# Fitting a minibinder to a muconolactone isomerase domain

The target is a muconolactone isomerase domain-containing protein. Its binding site combines a helical surface with the edge of a β-sheet, with hydrophobic side chains between them. Our 90-residue minibinder lays its third helix against this site and pairs its first strand with the sheet.

Target sequence: MRTLLKFTSDITAGNTAIADGRLPAVIKDTMDRLKPEAAYFFAENGNRTGLLVFDLKDVSDIPSIAEPLFITLKAKVEFIPVMNADDLQKGLKTAVKTKYVTEQ

Starting binder sequence: SLEEINEVIDQLQDFIDKGNVPDAIKKYFENTKEKAKKIGTPKQEADVAILLAETFFLLMGAGDNPEPDKLMLEWHRKKDGTYGIALVPQ

Here is the predicted structure of the unmutated complex.
Amino acid sequence: MRTLLKFTSDITAGNTAIADGRLPAVIKDTMDRLKPEAAYFFAENGNRTGLLVFDLKDVSDIPSIAEPLFITLKAKVEFIPVMNADDLQKGLKTAVKTKYVTEQ
Amino acid sequence: SLEEINEVIDQLQDFIDKGNVPDAIKKYFENTKEKAKKIGTPKQEADVAILLAETFFLLMGAGDNPEPDKLMLEWHRKKDGTYGIALVPQ
Repeated sequence: MRTLLKFTSDITAGNTAIADGRLPAVIKDTMDRLKPEAAYFFAENGNRTGLLVFDLKDVSDIPSIAEPLFITLKAKVEFIPVMNADDLQKGLKTAVKTKYVTEQ
Repeated sequence: SLEEINEVIDQLQDFIDKGNVPDAIKKYFENTKEKAKKIGTPKQEADVAILLAETFFLLMGAGDNPEPDKLMLEWHRKKDGTYGIALVPQ
């Protein structure tokens, strides 16, 4: 299932993990494990933030994916089901027509 | 691609030169540039791209230069089995 991992590093834990080399290590290990189709790294409200789009094959993998981020970065971690354009088009073919659909 | 890696290296170098960046980050970037000079395989290229993403992550909120905080590092897998990397506006 196509899944968006969002992690938001705690500022202090992130700075400590930079100083001890654990931030680079946890990012590399996460990228190597998840083999994402896309990743985005940025600052959000002053916090180091990453988005990884990957195939989550089993929800039981969530604790082992999240735990290194919790421990190393004291991160906020979210897993969100997402669609690309093709997924959305496929989903709309089976959607029930509603009064919110307008004729063009 | 090597071209995209070299462009990101040049952008990161500019941010480091224009900011008061901690020495630990400078050292991390120098080690990354040394590995970039030795790229000979697709795996080595991918490993350097990850190291560049990590260098950018280290630069956010570091030093006096606010320009890195306005950017996002994008990494993506291309259909031909290669990857793309860029610094883009947030």

All structures here are computed rather than measured, as is every verdict on whether a change strengthens, weakens or preserves binding. Each trial modifies the incumbent, the best design so far.

## The strand and loop around target Phe42

Trial 1 is M72Q. Should it be adopted, the target is predicted to be held more weakly. Met72, on the binder's strand, lies against target Tyr40 and Phe42, while glutamine keeps only Phe42. A polar amide is probably a poorer partner for these rings than methionine's greasy side chain. Met72 stays.

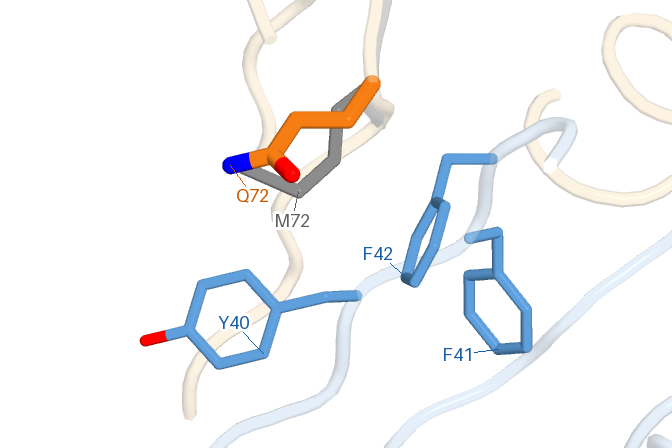
M72Q beside target Tyr40, Phe41 and Phe42, with the old side chain gray, the new one orange and target residues blue. Throughout, dashed lines are the polar contacts of just the one model drawn; some don't hold up in repeat predictions, and the text doesn't count them.

Trial 2 is M60L, which I'd call a predicted winner for binding. Like methionine, leucine in this binder loop touches target Phe42 and Ala43 and hydrogen-bonds through its backbone to Arg48. It also packs against that arginine, and binder Phe56 gains contact with target Phe41. The shorter, branched side chain may seat the region better. M60L joins the incumbent.

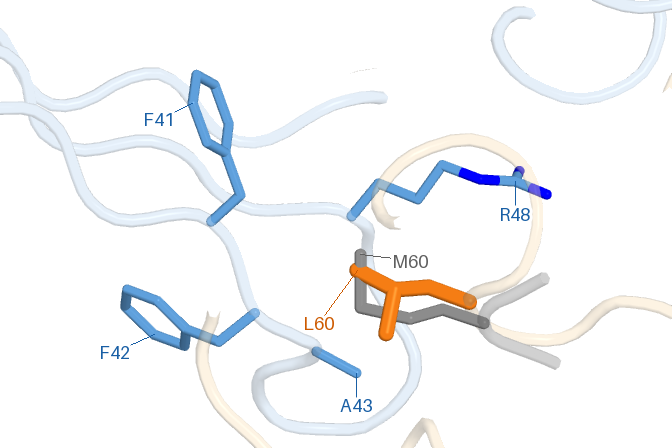
M60L with target Phe41, Phe42, Ala43 and Arg48.

## The third helix and the paired strand

Trial 3 is I50V. In the model, this variant seems to bind about as strongly as the incumbent. Either side chain reaches target Met31 from the binder's third helix, so isoleucine's extra carbon appears dispensable. The incumbent keeps Ile50.

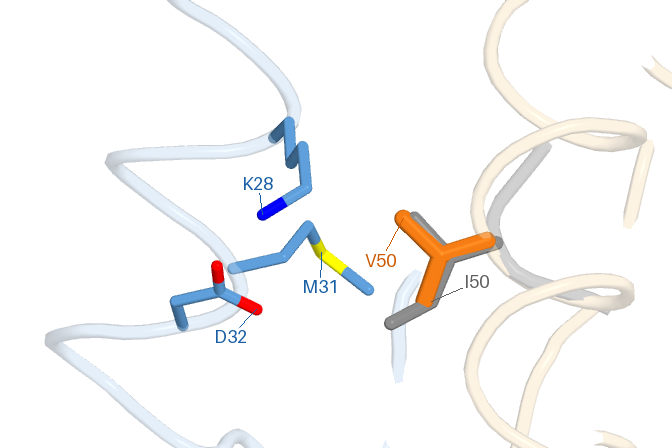
I50V near target Lys28, Met31 and Asp32.

Trial 4 is L73W/R77W. Should the pair be adopted, the expected hold on the target is far weaker. Binder Trp73 preserves leucine's packing and backbone pairing with target Phe41. Binder Arg77, however, hydrogen-bonds to the backbone of target Lys35 and Glu37, whereas Trp77 only grazes Glu37. Loosening this end of the strand could explain the result, though neither change is tested alone. Both are dropped.

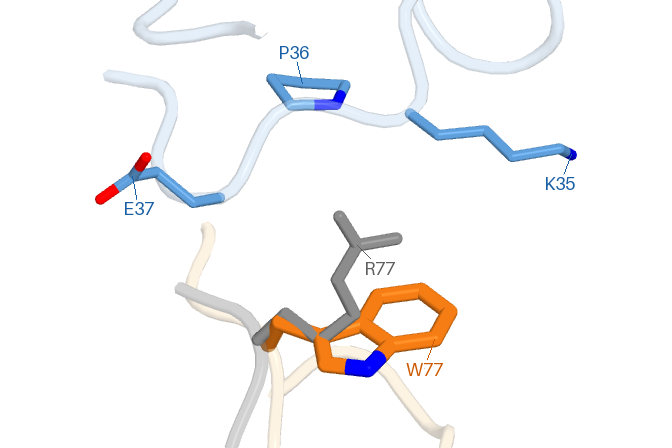
R77W beside target Lys35, Pro36 and Glu37.

Trial 5 is F56L, and I'd call it a loser for predicted binding. Phe56, on the binder's third helix, rests against target Phe41, which leucine hardly reaches. Binder Tyr28 and Glu54 also lose contacts with the target's helical surface. In this incumbent, the ring's reach may help position the binder, and Phe56 stays.

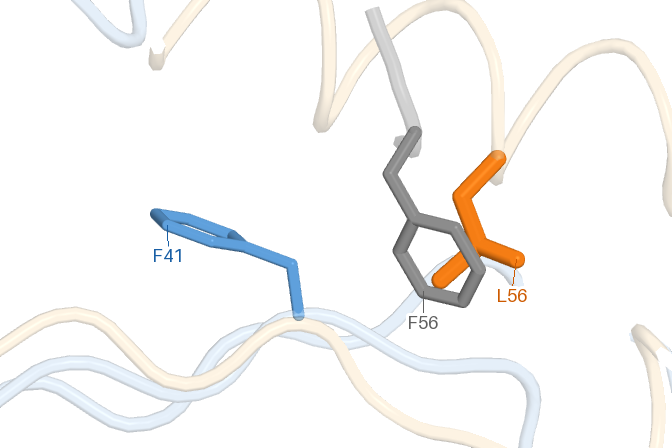
F56L next to target Phe41.

Trial 6 is E54I. This variant appears, by computation, to bind more strongly than the incumbent. Both side chains meet target Pro24, Ile27 and Lys28. Isoleucine gives up a hydrogen bond to the backbone of that lysine, but binder Leu51 gains packing against it. A hydrocarbon plausibly suits this largely nonpolar patch better than a carboxylate, which is costly to take out of water. E54I is carried forward, even though binder Leu60 loses its packing against target Ala43 and Arg48.

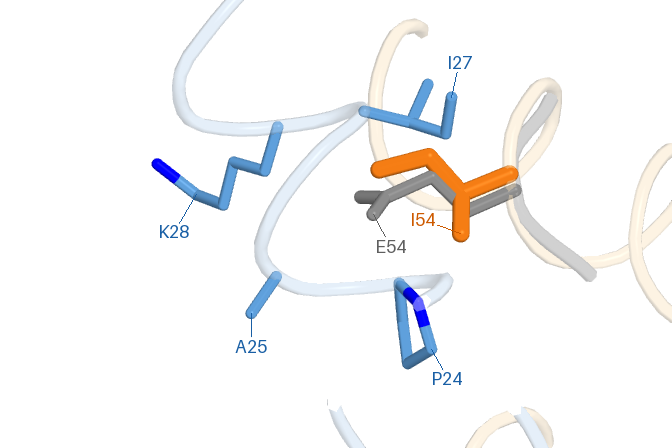
E54I among target Pro24, Ala25, Ile27 and Lys28.

Trial 7 is F56I. Adopt it, and the modelled grip becomes far weaker. Isoleucine scarcely meets target Phe41, and binder Leu51 and Ile54 lose their contacts with target Lys28. Isoleucine is shorter than phenylalanine and branches close to the backbone, which may make it an awkward fit in this helix. The change is discarded.

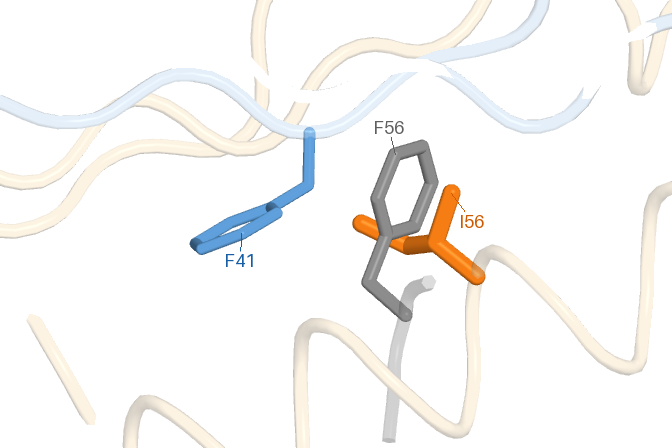
F56I next to target Phe41.

## Around target Arg48 and Ile18

Trial 8 is L60W, which I'd call a heavy loser for computed binding. Tryptophan touches target Ala43, Gly46 and Arg48 but leaves Phe42, which both leucine and methionine contact. Binder Leu58 also loses its backbone hydrogen bond to target Arg48 and its contact with Leu23. The large ring probably displaces the loop and the adjoining helix end. Leu60 stays.

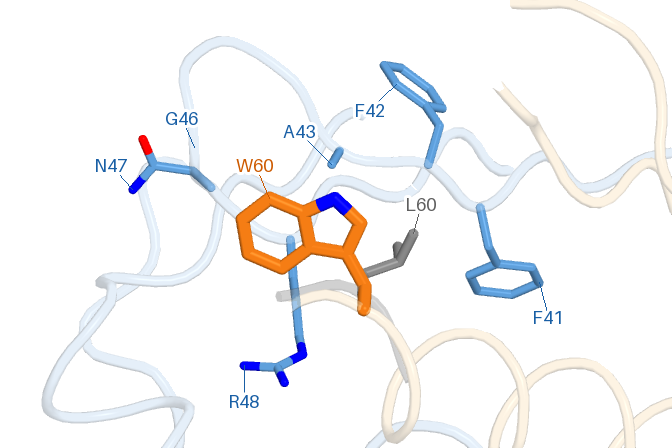
L60W with target Phe42, Ala43, Gly46, Arg48 and their neighbours.

Trial 9 is A24E, and predicted binding seems about level with the incumbent's. Ala24, on the binder's second helix, only brushes target Ile18, and glutamate does little more with Ile18 and Ala19. A charge at the rim can presumably remain in water. The change is not kept.

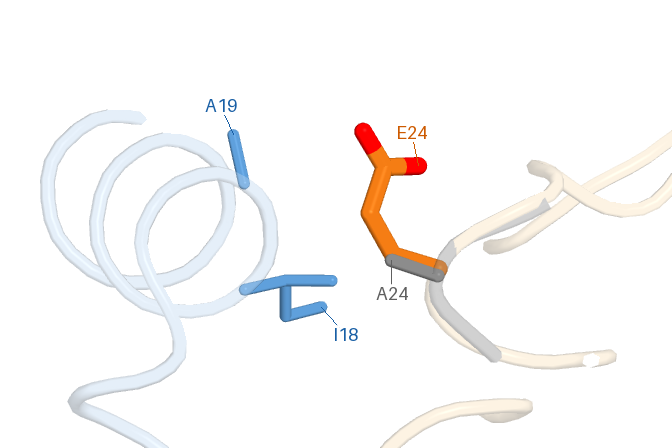
A24E near target Ile18 and Ala19.

Trial 10 is F57H. Should it be adopted, the target is expected to be held about equally tightly. From the third helix, binder Phe57 fills a pocket formed by target Phe7, Leu23, Ile27, Phe41, Arg48 and Thr49. Histidine loses Phe7 but keeps the rest, including the backbone hydrogen bond to Arg48. A smaller flat ring apparently suffices, though the incumbent retains Phe57.

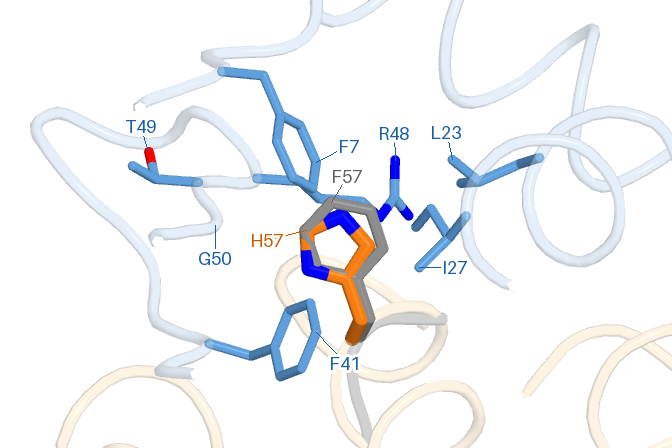
F57H among target Phe7, Leu23, Ile27, Phe41, Arg48, Thr49 and Gly50.

## The rim and the central pocket

Trial 11 is H76N, which I'd call neutral for predicted binding. Histidine and asparagine on the binder's strand both sit against target Ala38, so that contact does not seem to need a ring. His76 remains.

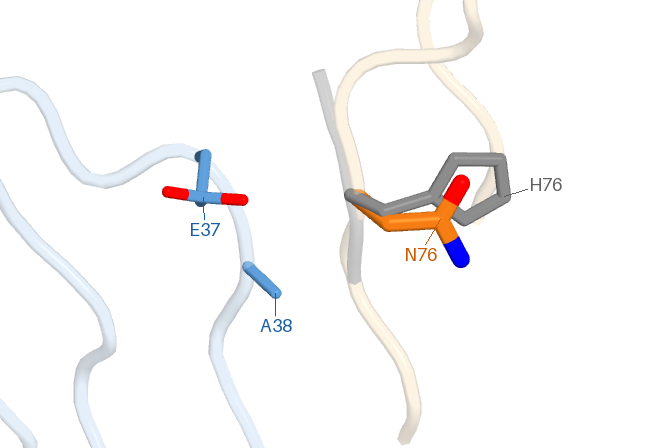
H76N beside target Glu37 and Ala38.

Trial 12 is A62Q. The modelled variant seems to bind much as the incumbent does. Alanine in this binder loop skims target Arg48, and glutamine skims Ile18 as well. The added length finds no firm contact, and Ala62 stays.

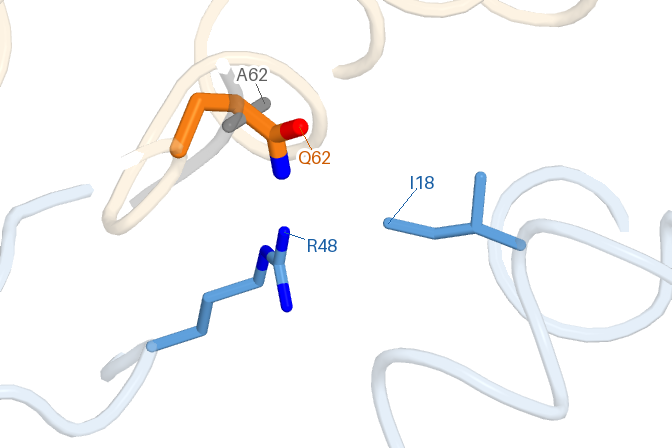
A62Q near target Ile18 and Arg48.

Trial 13 is F57W/L58Y. With both adopted, the predicted hold is far weaker. Binder Trp57 keeps the pocket contacts and adds hydrogen bonds to the backbone of target Phe42 and Thr49. Binder Tyr58 reaches target Pro24 but loses the backbone hydrogen bond to Arg48, while binder Leu51 and Ile54 come away from target Lys28. Two enlarged neighbours may crowd the helix out of place despite the new bonds, but the blame cannot be divided. Neither is kept.

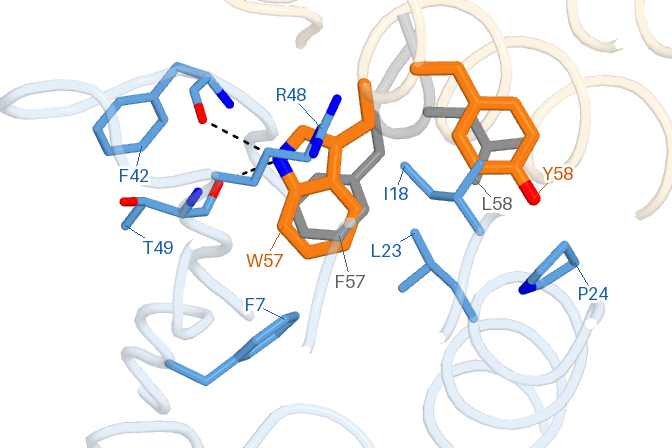
F57W/L58Y with target Phe7, Ile18, Leu23, Pro24, Phe42, Arg48 and Thr49.

## The sheet edge and the helix beside it

Trial 14 is E74A, and I'd call it a draw in computed binding. Alanine on the binder's strand still touches target Tyr40, suggesting that glutamate's charged tip contributes little. The incumbent keeps Glu74.

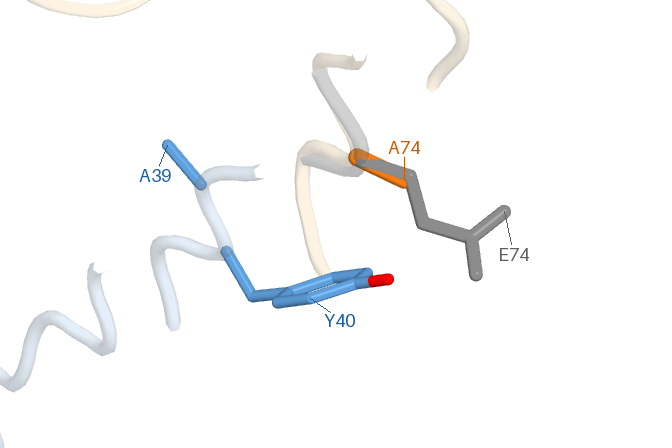
E74A beside target Ala39 and Tyr40.

Trial 15 is L73M, which appears to match the incumbent in predicted strength. Methionine preserves both the packing and the backbone hydrogen bond with target Phe41, as one might expect of a similarly sized hydrophobic residue. Binder Leu73 stays.

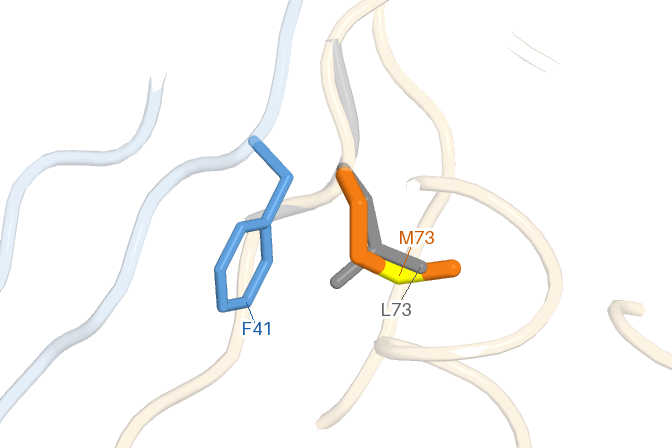
L73M next to target Phe41.

Trial 16 is L58M/W75L. Should these be adopted, the target is predicted to be held more tightly. On the helix, binder Met58 keeps leucine's contacts with target Ile18, Leu23 and Arg48, and adds Pro24. On the strand, binder Leu75 keeps its packing and backbone pairing with target Ala39 but gives up tryptophan's contacts with Met31, Pro36 and Ala38.

Binder Asp47 also gains a salt bridge to target Lys28, while nearing the like-charged Asp32. The same arrangement appears with F57W/L58Y, so it is no guarantee of improvement. Flexible methionine may fit better, or the smaller leucine may let the binder settle, and this trial cannot separate the two. Both enter the incumbent.

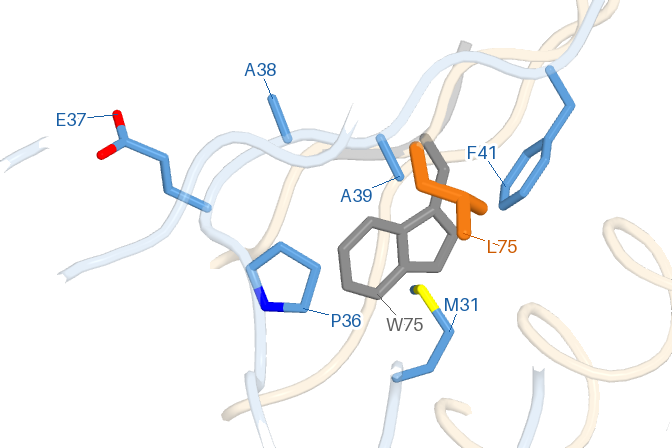
W75L with target Met31, Pro36, Glu37, Ala38, Ala39 and Phe41.

Trial 17 is A53M, which I'd rate neutral for modelled binding. Binder Ala53 touches target Phe41 from the third helix, and methionine extends to Ile27 and Met31 too. Meanwhile, binder Phe56 loses its contact with target Phe41, so gain and loss may cancel. Ala53 remains.

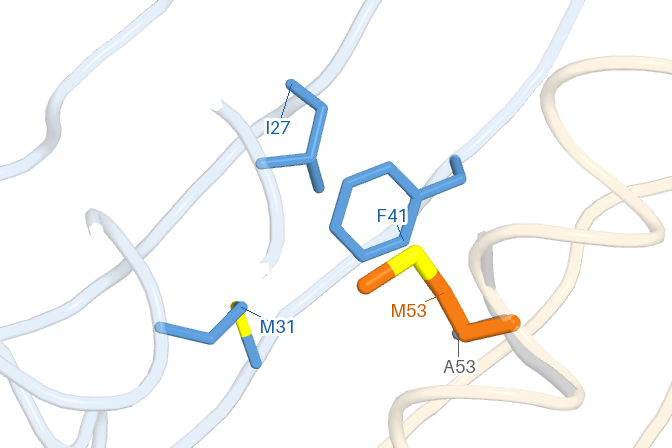
A53M among target Ile27, Met31 and Phe41.

Trial 18 returns to F56L. This time the variant seems, in the prediction, to bind about as strongly as the incumbent. Leucine now packs against target Phe41, as phenylalanine does, and binder Leu60 gains packing against target Arg48. The intervening changes may have brought the target ring within a shorter side chain's reach. Phe56 is retained.

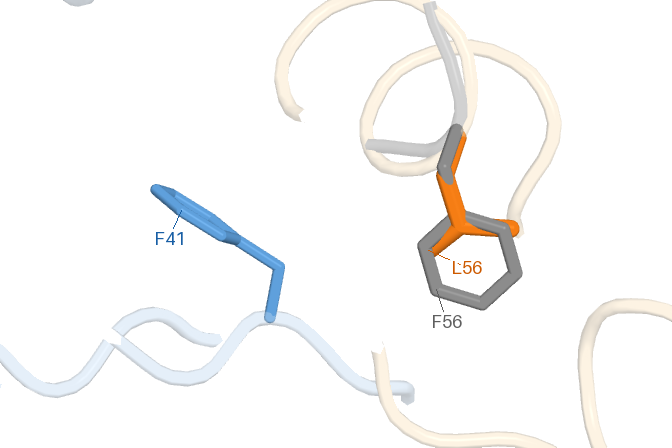
F56L beside target Phe41.

Trial 19 is H76N/Q90I. Adopt both, and the expected grip is about the same. Binder His76 now rests on target Tyr40, which asparagine only grazes. At the binder's C-terminus, Ile90 keeps glutamine's contact with target Phe42 but loses its hydrogen bond to the backbone of Ala43. These lost interactions appear to matter little in combination, and the incumbent stands.

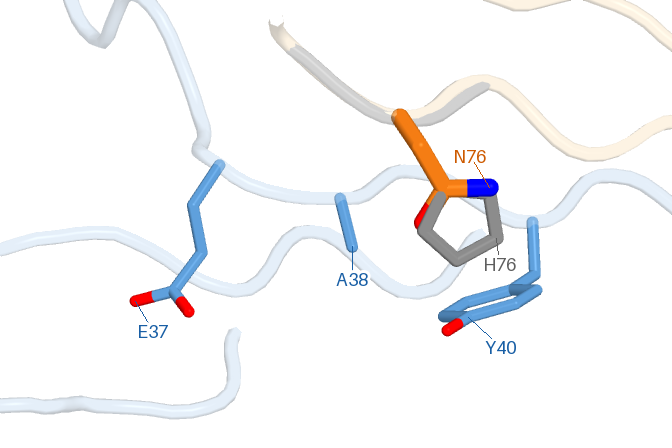
H76N near target Glu37, Ala38 and Tyr40.

## The whole interface

The best design of the series carries E54I/L58M/M60L/W75L. Its predicted binding ranks far above the starting design's, and its interface is modelled with confidence.

Best binder sequence: SLEEINEVIDQLQDFIDKGNVPDAIKKYFENTKEKAKKIGTPKQEADVAILLAITFFMLLGAGDNPEPDKLMLELHRKKDGTYGIALVPQ

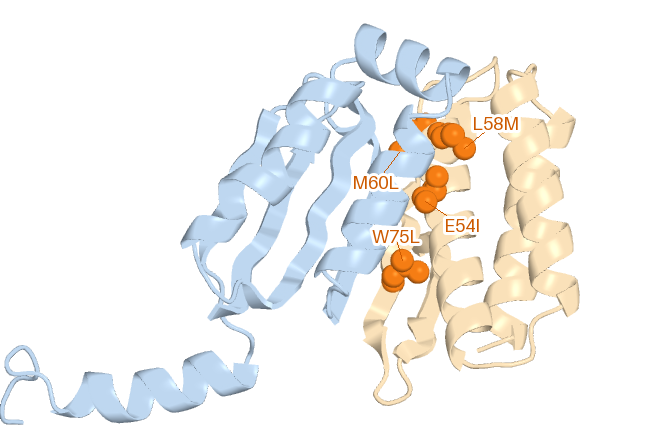
The whole complex, with the target pale blue, the binder pale orange and the E54I/L58M/M60L/W75L side chains as orange spheres.

The predictions favor a hydrophobic helix face with side chains of measured size. Binder position 54 prefers isoleucine to glutamate against target Pro24, Ile27 and Lys28. Position 57 fills the central pocket with phenylalanine or histidine. Position 56 is safest as phenylalanine against target Phe41, since leucine's fit depends on its surroundings and isoleucine fares badly. Methionine at 58 is favored together with leucine at 75. Leucine is the best residue tried at 60, and the backbones of both 58 and 60 hold target Arg48.

Along the strand, the predictions favor backbone pairing of binder positions 73, 75 and 77 with target Phe41, Ala39 and Glu37, with methionine at 72 and arginine at 77. Binder positions 24, 50, 53, 62, 74, 76 and 90 tolerate the changes tried without benefit. The choices to avoid are polar glutamine at 72, tryptophan at 60, and the bulky pairs L73W/R77W and F57W/L58Y. Each of those enlargements comes with the loss of a backbone hydrogen bond, which suggests that this target rewards side chains that fill the space without disturbing the main chain.